# Nanobody Loops on a RelE Toxin: A Residue-by-Residue Walk

## The starting design and how it sits

The target was the addiction module toxin RelE from the DPANN group of archaea, a member of a toxin family best known for cutting messenger RNA on the ribosome. The binder was a nanobody, a single antibody domain that grips its target mainly through three loops, CDR1, CDR2 and CDR3. Every structure and outcome described here was computed, not measured, so experiments might disagree.

Target sequence: MAYALELTQTARAKIAALQKKNNVAFVAVGKKVNQVLENPYRFKPLKAPLQGLWRVHIDSSFILLYSIDESRKTVVVQNYAHHDEAYR

Starting binder sequence: QVQLQESGGGLVQAGGSLTLSCAVSGLTVSDYDMGWFRQAPGKEREFVAAIYSFFGTTYYTDSVKGRFTISRDNAKNTVFLQMNSLKPEDTAVYYCAALRPGPGSRVFYEEDYDYWGQGTQVTVSS

Co-folded model of the target and the binder:
Amino acid sequence: MAYALELTQTARAKIAALQKKNNVAFVAVGKKVNQVLENPYRFKPLKAPLQGLWRVHIDSSFILLYSIDESRKTVVVQNYAHHDEAYR
Amino acid sequence: QVQLQESGGGLVQAGGSLTLSCAVSGLTVSDYDMGWFRQAPGKEREFVAAIYSFFGTTYYTDSVKGRFTISRDNAKNTVFLQMNSLKPEDTAVYYCAALRPGPGSRVFYEEDYDYWGQGTQVTVSS
């Protein structure tokens, strides 16, 4: 069951910057995005007040936040950020 | 001036293969989500496949999954659709299209696409 991919403007800007500055991390993000699209429920759902968001670790420092819109069969990548700042 | 030019269409027997090409000028294909759509006689245009600007992630309509492969060559600024195991129901005019990525846009909604090619005919005989 395939999901479409969307990125928020925030996520797109950060990931585009990453492609230029740290290609190794960019490739890692791509691998994780592909895993999310295969099964978006395999990673960690966040609890209140961040219900509806999911997280996957890219490396020891950075996470990818996404939401799942089942009515549209779409994964929306919401943010890419350092784990200390991702939830603010 | 953005131009998208499809080529590679033709007549092929069922079970055969074709490769469609979409040569693009006026934009960089790696900056856009690129899609293929098709329109059979008497039917509405329908989504076939897309390749996202980021990661080369691909998305296919169910009826072509496993048979069709979308790809791109960034150096040649060209998008491809490899069509294998063709069936008579794949007969259609195939269109290449480009979508500026943004919030809320969807690769399977034709109305979100900014630029379109003129199409190339694919006919699959039984």

Residues are numbered sequentially along each chain, not by an antibody scheme.

In the starting model, CDR2 did much of the work. The binder's Phe54 and Phe55 lay against target helices, Phe54 near Leu7, Arg12, Ile15 and Ala16, and Phe55 against Ile15, Phe26, Val29, Gly30 and Val33. The binder's Tyr52, Thr57 and Tyr59 met the target's first strand around Tyr3, Ala4 and Leu5. From CDR3, Pro101 touched Arg12, Pro103 touched Gln9, Phe108 touched Ala4, and Arg106 formed a salt bridge with Glu6 while sitting close to the like-charged Arg72. This design was the first baseline; each variant below was compared with the best design up to that point.

## CDR2 against the helices and the first strand

The first variant was F55W, in CDR2. It was predicted to bind far better and became the baseline. Trp55 kept all of Phe55's contacts with Ile15, Phe26, Val29, Gly30 and Val33, and added a hydrogen bond to the backbone of Phe26. Binder Thr57 lost its contacts with Leu5 and Asn34, evidently without a net cost. A likely reason for the gain is that tryptophan offers a larger aromatic surface to this nonpolar patch, plus a polar group that phenylalanine lacks.

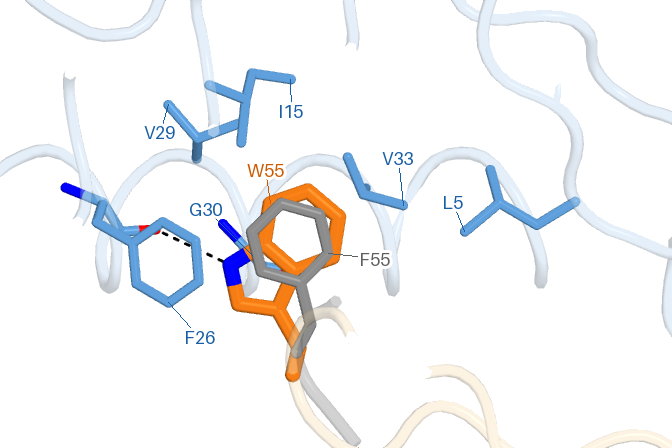
F55W, with the old side chain in gray, the new one in orange and target residues Leu5, Ile15, Phe26, Val29, Gly30 and Val33 in blue. In every panel, a dashed line is a polar contact in that particular model; the text goes by what most predictions agree on, which may be fewer bonds.

At the same position, the next variant was W55L. It was expected to be a far weaker binder, and the baseline stayed as it was. The model no longer settled on a trustworthy binding arrangement, so there were no new contacts to read. Leucine is nonpolar too, but it is smaller and has no aromatic ring, which may be why it could not stand in for tryptophan.

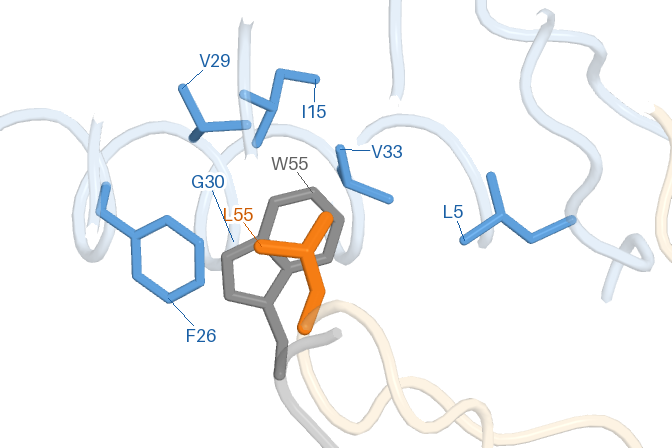
W55L, shown with target residues Leu5, Ile15, Phe26, Val29, Gly30 and Val33.

Y52Q came next, at a CDR2 residue facing the target's first strand. This replacement was computed to be unfavorable, and it was not kept. Gln52 still reached Leu5, both by contact and by a hydrogen bond to its backbone, as Tyr52 had. Elsewhere, binder Ser53 and Tyr59 gained hydrogen bonds to Arg12 and to the backbone of Leu5, while Pro103 lost Gln9. The list of contacts therefore does not account for the drop; the loss of tyrosine's aromatic ring is one possible cause.

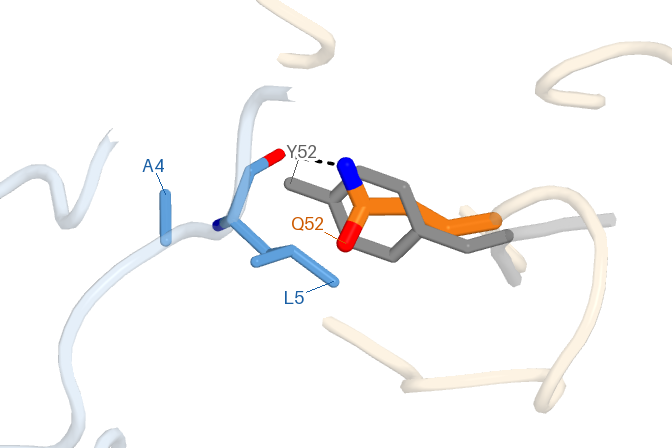
Y52Q, shown with target residues Ala4 and Leu5.

Then came Y59R, near the end of CDR2. It was predicted to be harmless, roughly level with the baseline, and was not carried forward. Tyr59 had rested on Tyr3 and Ala4; Arg59 instead lay against Ala2 and made a hydrogen bond to the backbone of Tyr3. Arginine's long side chain probably let it exchange one set of contacts for another.

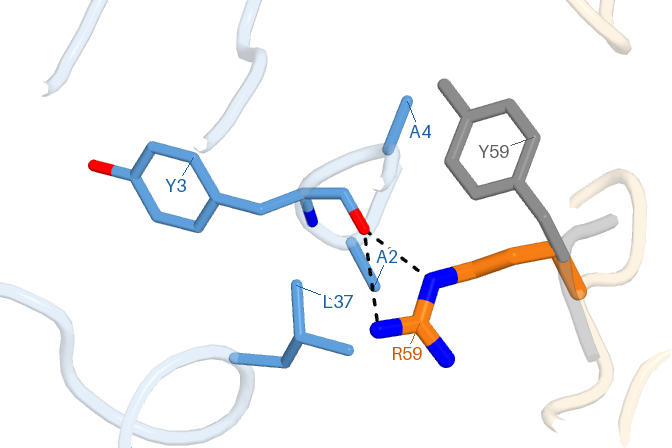
Y59R, shown with target residues Ala2, Tyr3, Ala4 and Leu37.

## CDR1 and the charged residues of CDR3

In CDR1, the variant was D33N. It was predicted to bind far worse, so the baseline was unchanged. Asp33 had made no lasting contact with the target, and the variant gave no dependable pose to compare. The contacts do not explain so large a loss. What the replacement did remove was a negative charge.

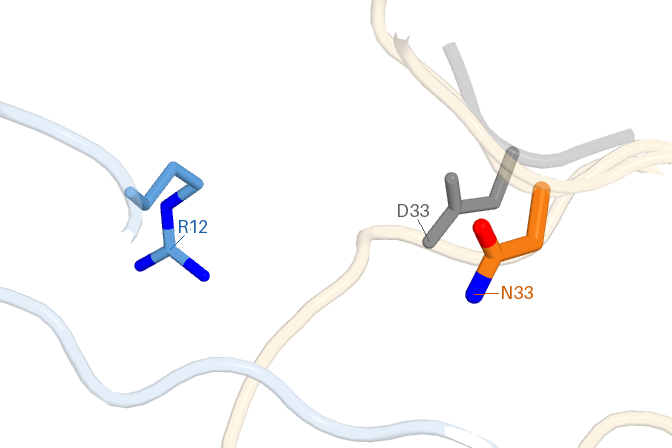
D33N, shown with target residue Arg12.

R106G moved to CDR3. It was expected to reduce affinity, and the baseline stood. Arg106 had lain against Glu6 and paired with its negative charge, though it also sat near the positive Arg72. Gly106 had only a marginal contact with Glu6. Losing the attraction to Glu6 probably outweighed any relief from the crowding of like charges.

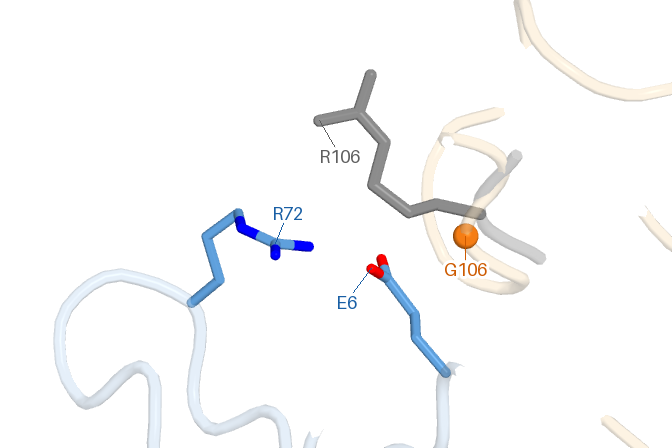
R106G, shown with target residues Glu6 and Arg72.

D33V returned to CDR1. This variant was expected to be a weaker binder, and it was set aside. Neither Asp33 nor Val33 held a steady target contact, but the surroundings shifted: Tyr52 lost its hydrogen bond to the backbone of Leu5 and Pro103 lost Gln9, while Tyr59 gained a bond to the Leu5 backbone and Ser105 a backbone bond to Arg72. With such mixed changes, the cause stays open, although this replacement, like D33N, took away the negative charge.

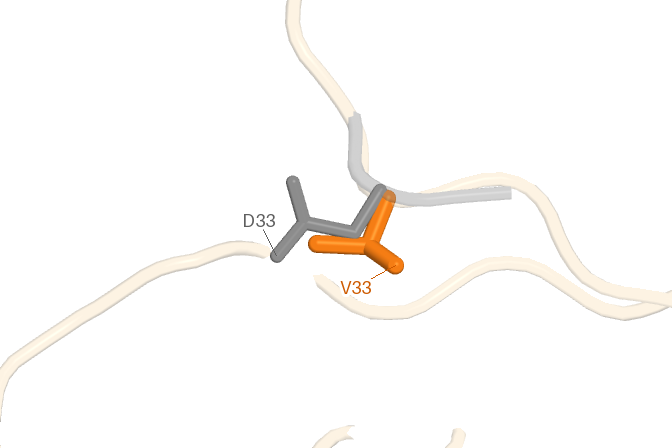
D33V, with the old binder laid onto the new pose; no target residue is close enough to be drawn.

## CDR2 again, and the start of CDR3

Y59H was the next variant. It was predicted to make little difference, and the baseline was kept. His59 touched Ala2 as well as the Tyr3 and Ala4 that Tyr59 had already met. Histidine is also a flat aromatic residue, so it plausibly filled much the same role.

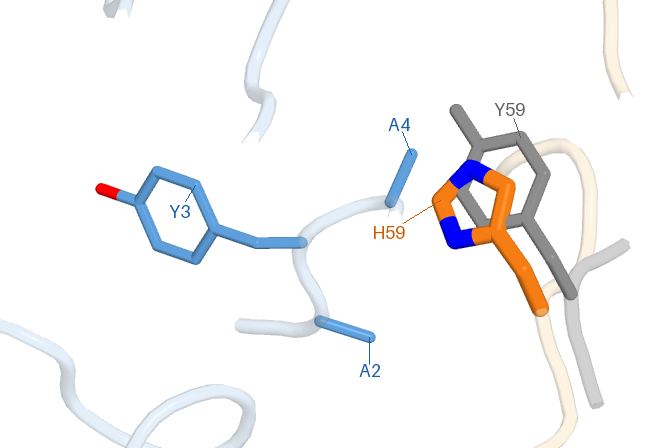
Y59H, shown with target residues Ala2, Tyr3 and Ala4.

P101R altered the early part of CDR3. It was computed to be neutral and was not carried forward. Pro101 had rested on Arg12, and so did Arg101, despite bringing a second positive charge to the spot. Arginine's length and flexibility may have let it keep that charge out of the way.

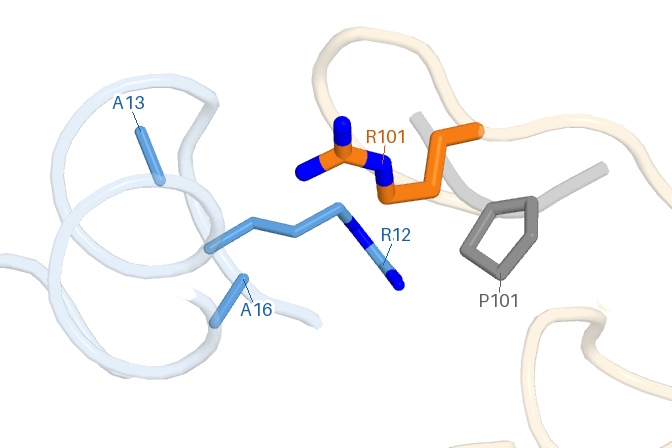
P101R, shown with target residues Arg12, Ala13 and Ala16.

W55D went back to the residue facing the helices. It was predicted to bind far worse, leaving the baseline in place. The model again found no reliable pose, so the contacts of Trp55 had no counterpart to compare. A small, negatively charged side chain is poorly matched to the nonpolar surface of Ile15, Phe26, Val29 and Val33, which probably explains the result.

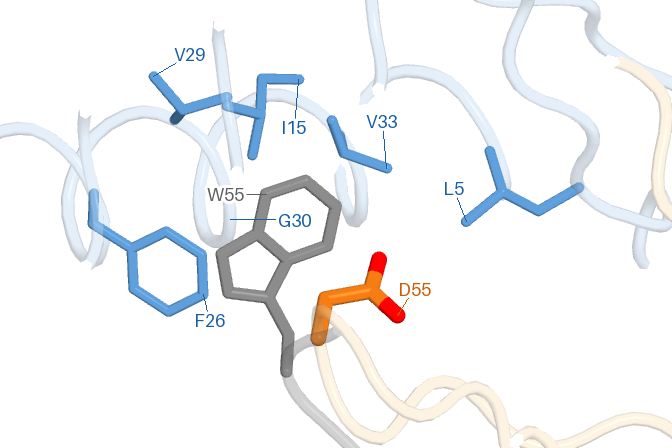
W55D, laid onto the earlier design's pose, with target residues Leu5, Ile15, Phe26, Val29, Gly30 and Val33.

Y59D tested the strand-facing end of CDR2 once more. This replacement was predicted to be harmful and was dropped. Asp59 made only faint contact with Tyr3, Ala4 and Leu5, where Tyr59 had rested firmly on the first two. Aspartate is probably too short to replace the surface that tyrosine, histidine or arginine could supply here.

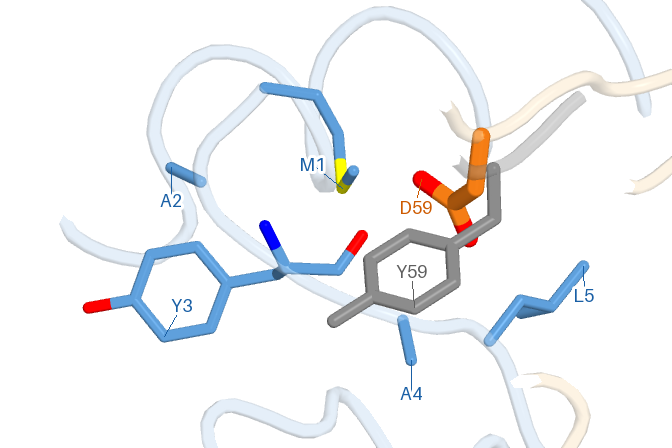
Y59D, shown with target residues Met1, Ala2, Tyr3, Ala4 and Leu5.

## The middle of CDR3

G104A changed a residue halfway along CDR3. It was predicted to bind better and became the new baseline. Gly104 had only grazed Glu6, and Ala104 had no steady target contact at all, so contacts do not explain the gain. Alanine does make a chain less flexible than glycine, which may have helped the loop hold its shape.

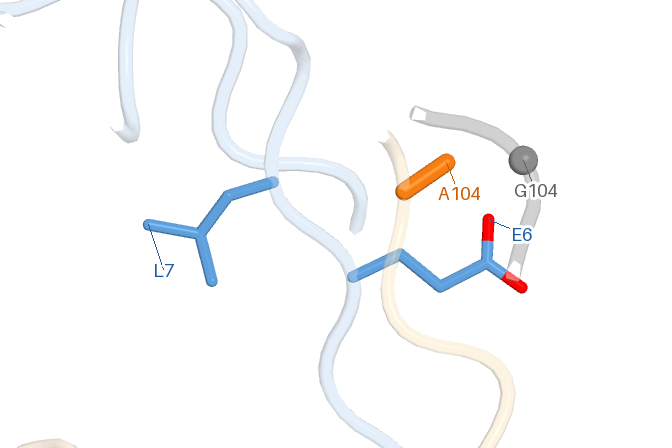
G104A, shown with target residues Glu6 and Leu7.

Next door, the variant was P103A, made on top of F55W and G104A. It was expected to enhance affinity by a large margin, and it was carried forward as the baseline. Pro103's contact with Gln9 gave way to a backbone hydrogen bond from Ala103 to Arg12. Binder Arg100 and Gly102 also gained backbone bonds, to Arg12 and Gln9, and Asp33 in CDR1 now formed a salt bridge with Arg12. Removing proline's rigid ring may have freed the loop to settle into this arrangement.

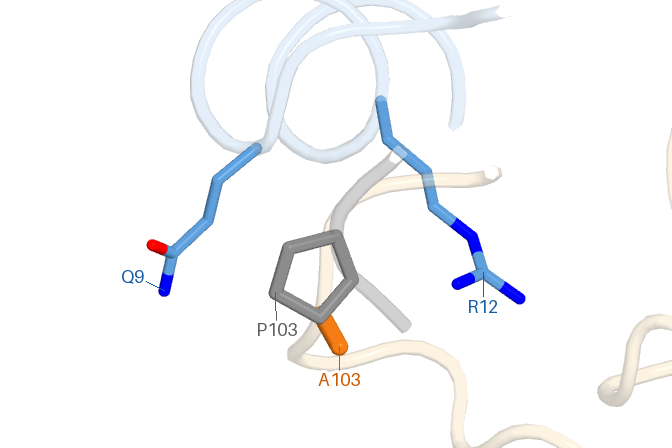
P103A, shown with target residues Gln9 and Arg12.

## From the middle of CDR3 to its end

Y109L was made near the end of CDR3. It was predicted to bind worse, and the baseline stayed put. Tyr109 had made a hydrogen bond to Arg72; Leu109 had no steady contact, and Ser105 lost its bond to Arg12 as well. Leucine has no polar group in its side chain, so it could not replace the bond to Arg72, a probable part of the loss.

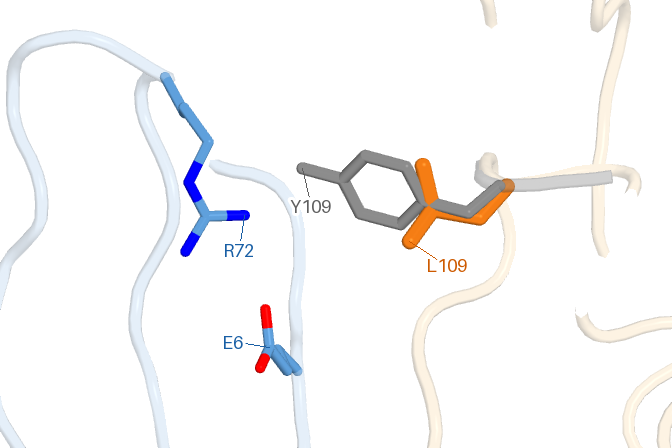
Y109L, shown with target residues Glu6 and Arg72.

S105M followed. It was computed to be unfavorable and was not kept. Ser105 had paired backbone to backbone with Leu7, rested on it, and made a side-chain hydrogen bond to Arg12. Met105 kept the pairing and the contact with Leu7, but only lay against Arg12. Methionine is larger and less polar than serine, which may make it a poorer fit.

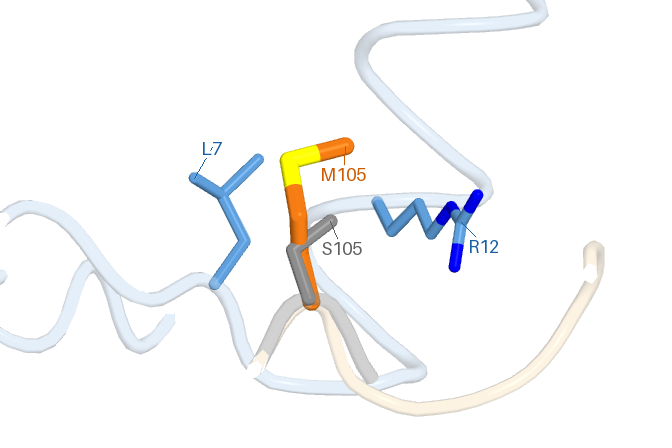
S105M, shown with target residues Leu7 and Arg12.

A104Y revisited the neighboring position. This variant was expected to be a weaker binder, and Ala104 was retained. Ala104 had by then come to rest on Thr8; Tyr104 touched Glu6, Leu7 and Thr8. More contact did not bring a better prediction, perhaps because so large a side chain strained the loop.

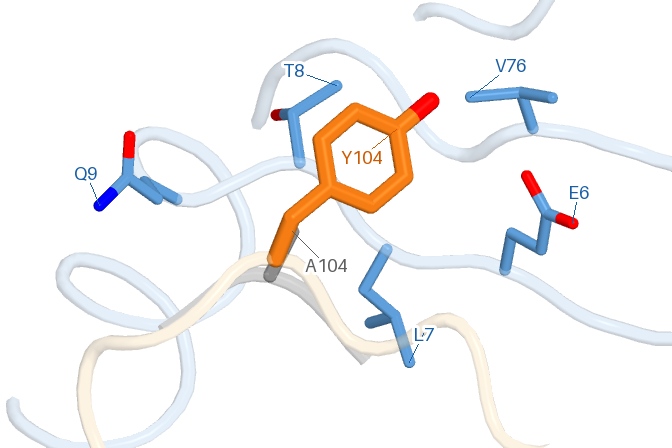
A104Y, shown with target residues Glu6, Leu7, Thr8, Gln9 and Val76.

F108I came next, in the later part of CDR3. It was predicted to be about as good as the baseline, which stayed unchanged. Phe108's contact with Ala4 disappeared, as did Ser105's hydrogen bond to Arg12. Neither loss seemed to matter much in this setting, so these contacts may contribute little by themselves.

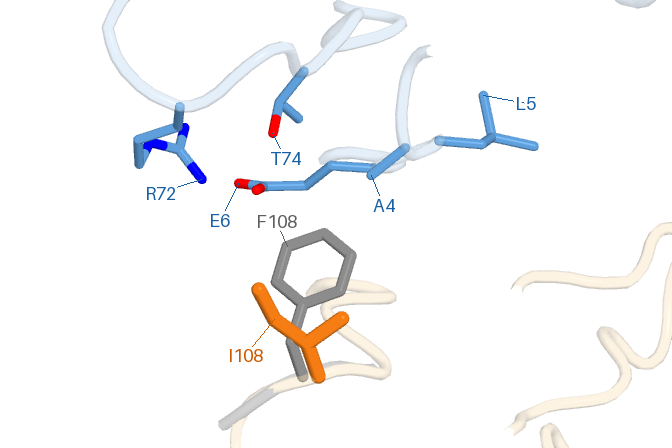
F108I, shown with target residues Ala4, Leu5, Glu6, Arg72 and Thr74.

S105P was the next variant. It was predicted to bind far worse and was discarded. The backbone pairing with Leu7 vanished, leaving Pro105 only slight contacts with Leu5, Glu6, Leu7 and Arg12. The backbone bonds from Arg100, Gly102 and Ala103 went too, though Pro101 gained contact with Arg12. Proline's ring restricts the backbone, so it probably could not support the pairing that serine and methionine both allowed.

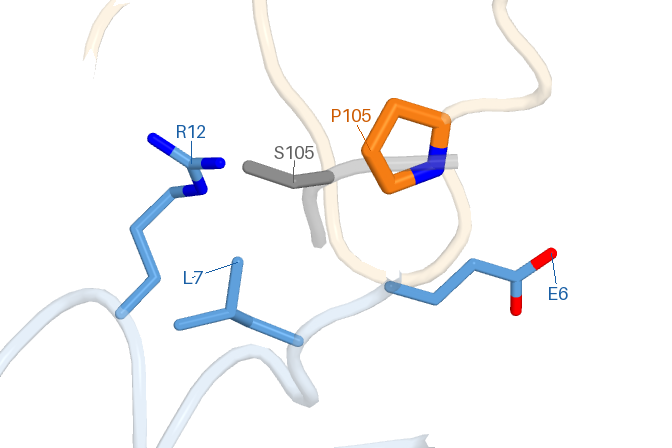
S105P, shown with target residues Glu6, Leu7 and Arg12.

R106H returned to the residue opposite Glu6. It was expected to reduce affinity greatly, so Arg106 stayed. His106 left Glu6 and instead touched and hydrogen-bonded to Thr74, while the backbone bonds from Arg100, Gly102 and Ala103 were lost. Histidine is shorter than arginine and less reliably charged, which may have weakened its hold on Glu6.

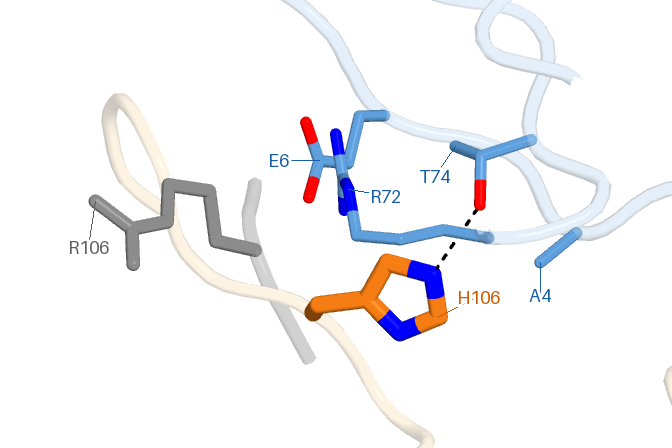
R106H, shown with target residues Ala4, Glu6, Arg72 and Thr74.

## The final complex

The best design overall was the one carrying F55W + G104A + P103A, predicted to bind far better than the starting design, with a confidently modelled interface.

Final binder sequence: QVQLQESGGGLVQAGGSLTLSCAVSGLTVSDYDMGWFRQAPGKEREFVAAIYSFWGTTYYTDSVKGRFTISRDNAKNTVFLQMNSLKPEDTAVYYCAALRPGAASRVFYEEDYDYWGQGTQVTVSS

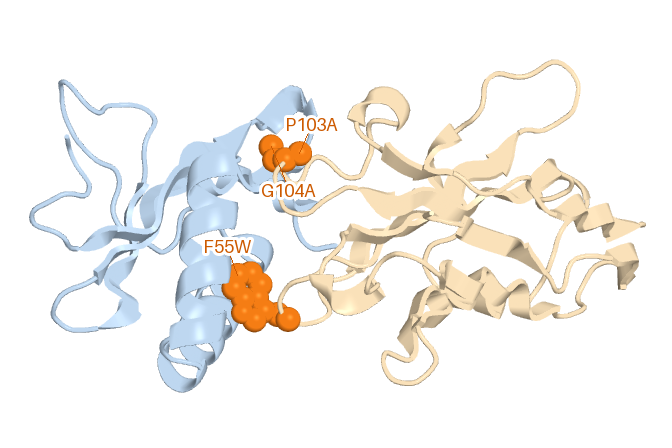
The whole final complex, with the target in pale blue, the binder in pale orange and the side chains that differ from the start as orange spheres.

## What this target wants from a binder

The predictions favor a large aromatic side chain against the helical patch of Ile15, Phe26, Val29, Gly30 and Val33. At binder position 55, tryptophan was well ahead of phenylalanine, and leucine and aspartate both lost the pose. Phe54 extends this nonpolar contact in the final model, but it was never varied. Along the first strand, tyrosine is favored over glutamine at position 52, while position 59 accepts tyrosine, histidine or arginine but not aspartate.

In CDR3, the predictions favor a backbone free to bond with Leu7, Gln9 and Arg12. That argues against proline at 103 and 105, and for small residues in the middle of the loop: alanine at 103 and 104, serine at 105. At 104, both glycine and tyrosine fell short of alanine, for reasons the contacts leave unclear. Serine's own bond to Arg12 is weaker evidence, since F108I lost it without apparent harm.

Charge and polarity matter at particular places. Arginine at 106, facing Glu6, did better than glycine or histidine, and tyrosine at 109, bonded to Arg72, did better than leucine. Aspartate at 33 is worth keeping, as both uncharged replacements were predicted to hurt; its salt bridge with Arg12 appeared only later, so the reason remains uncertain. Positions 101 and 108 look more forgiving, each having accepted a quite different side chain with little predicted change.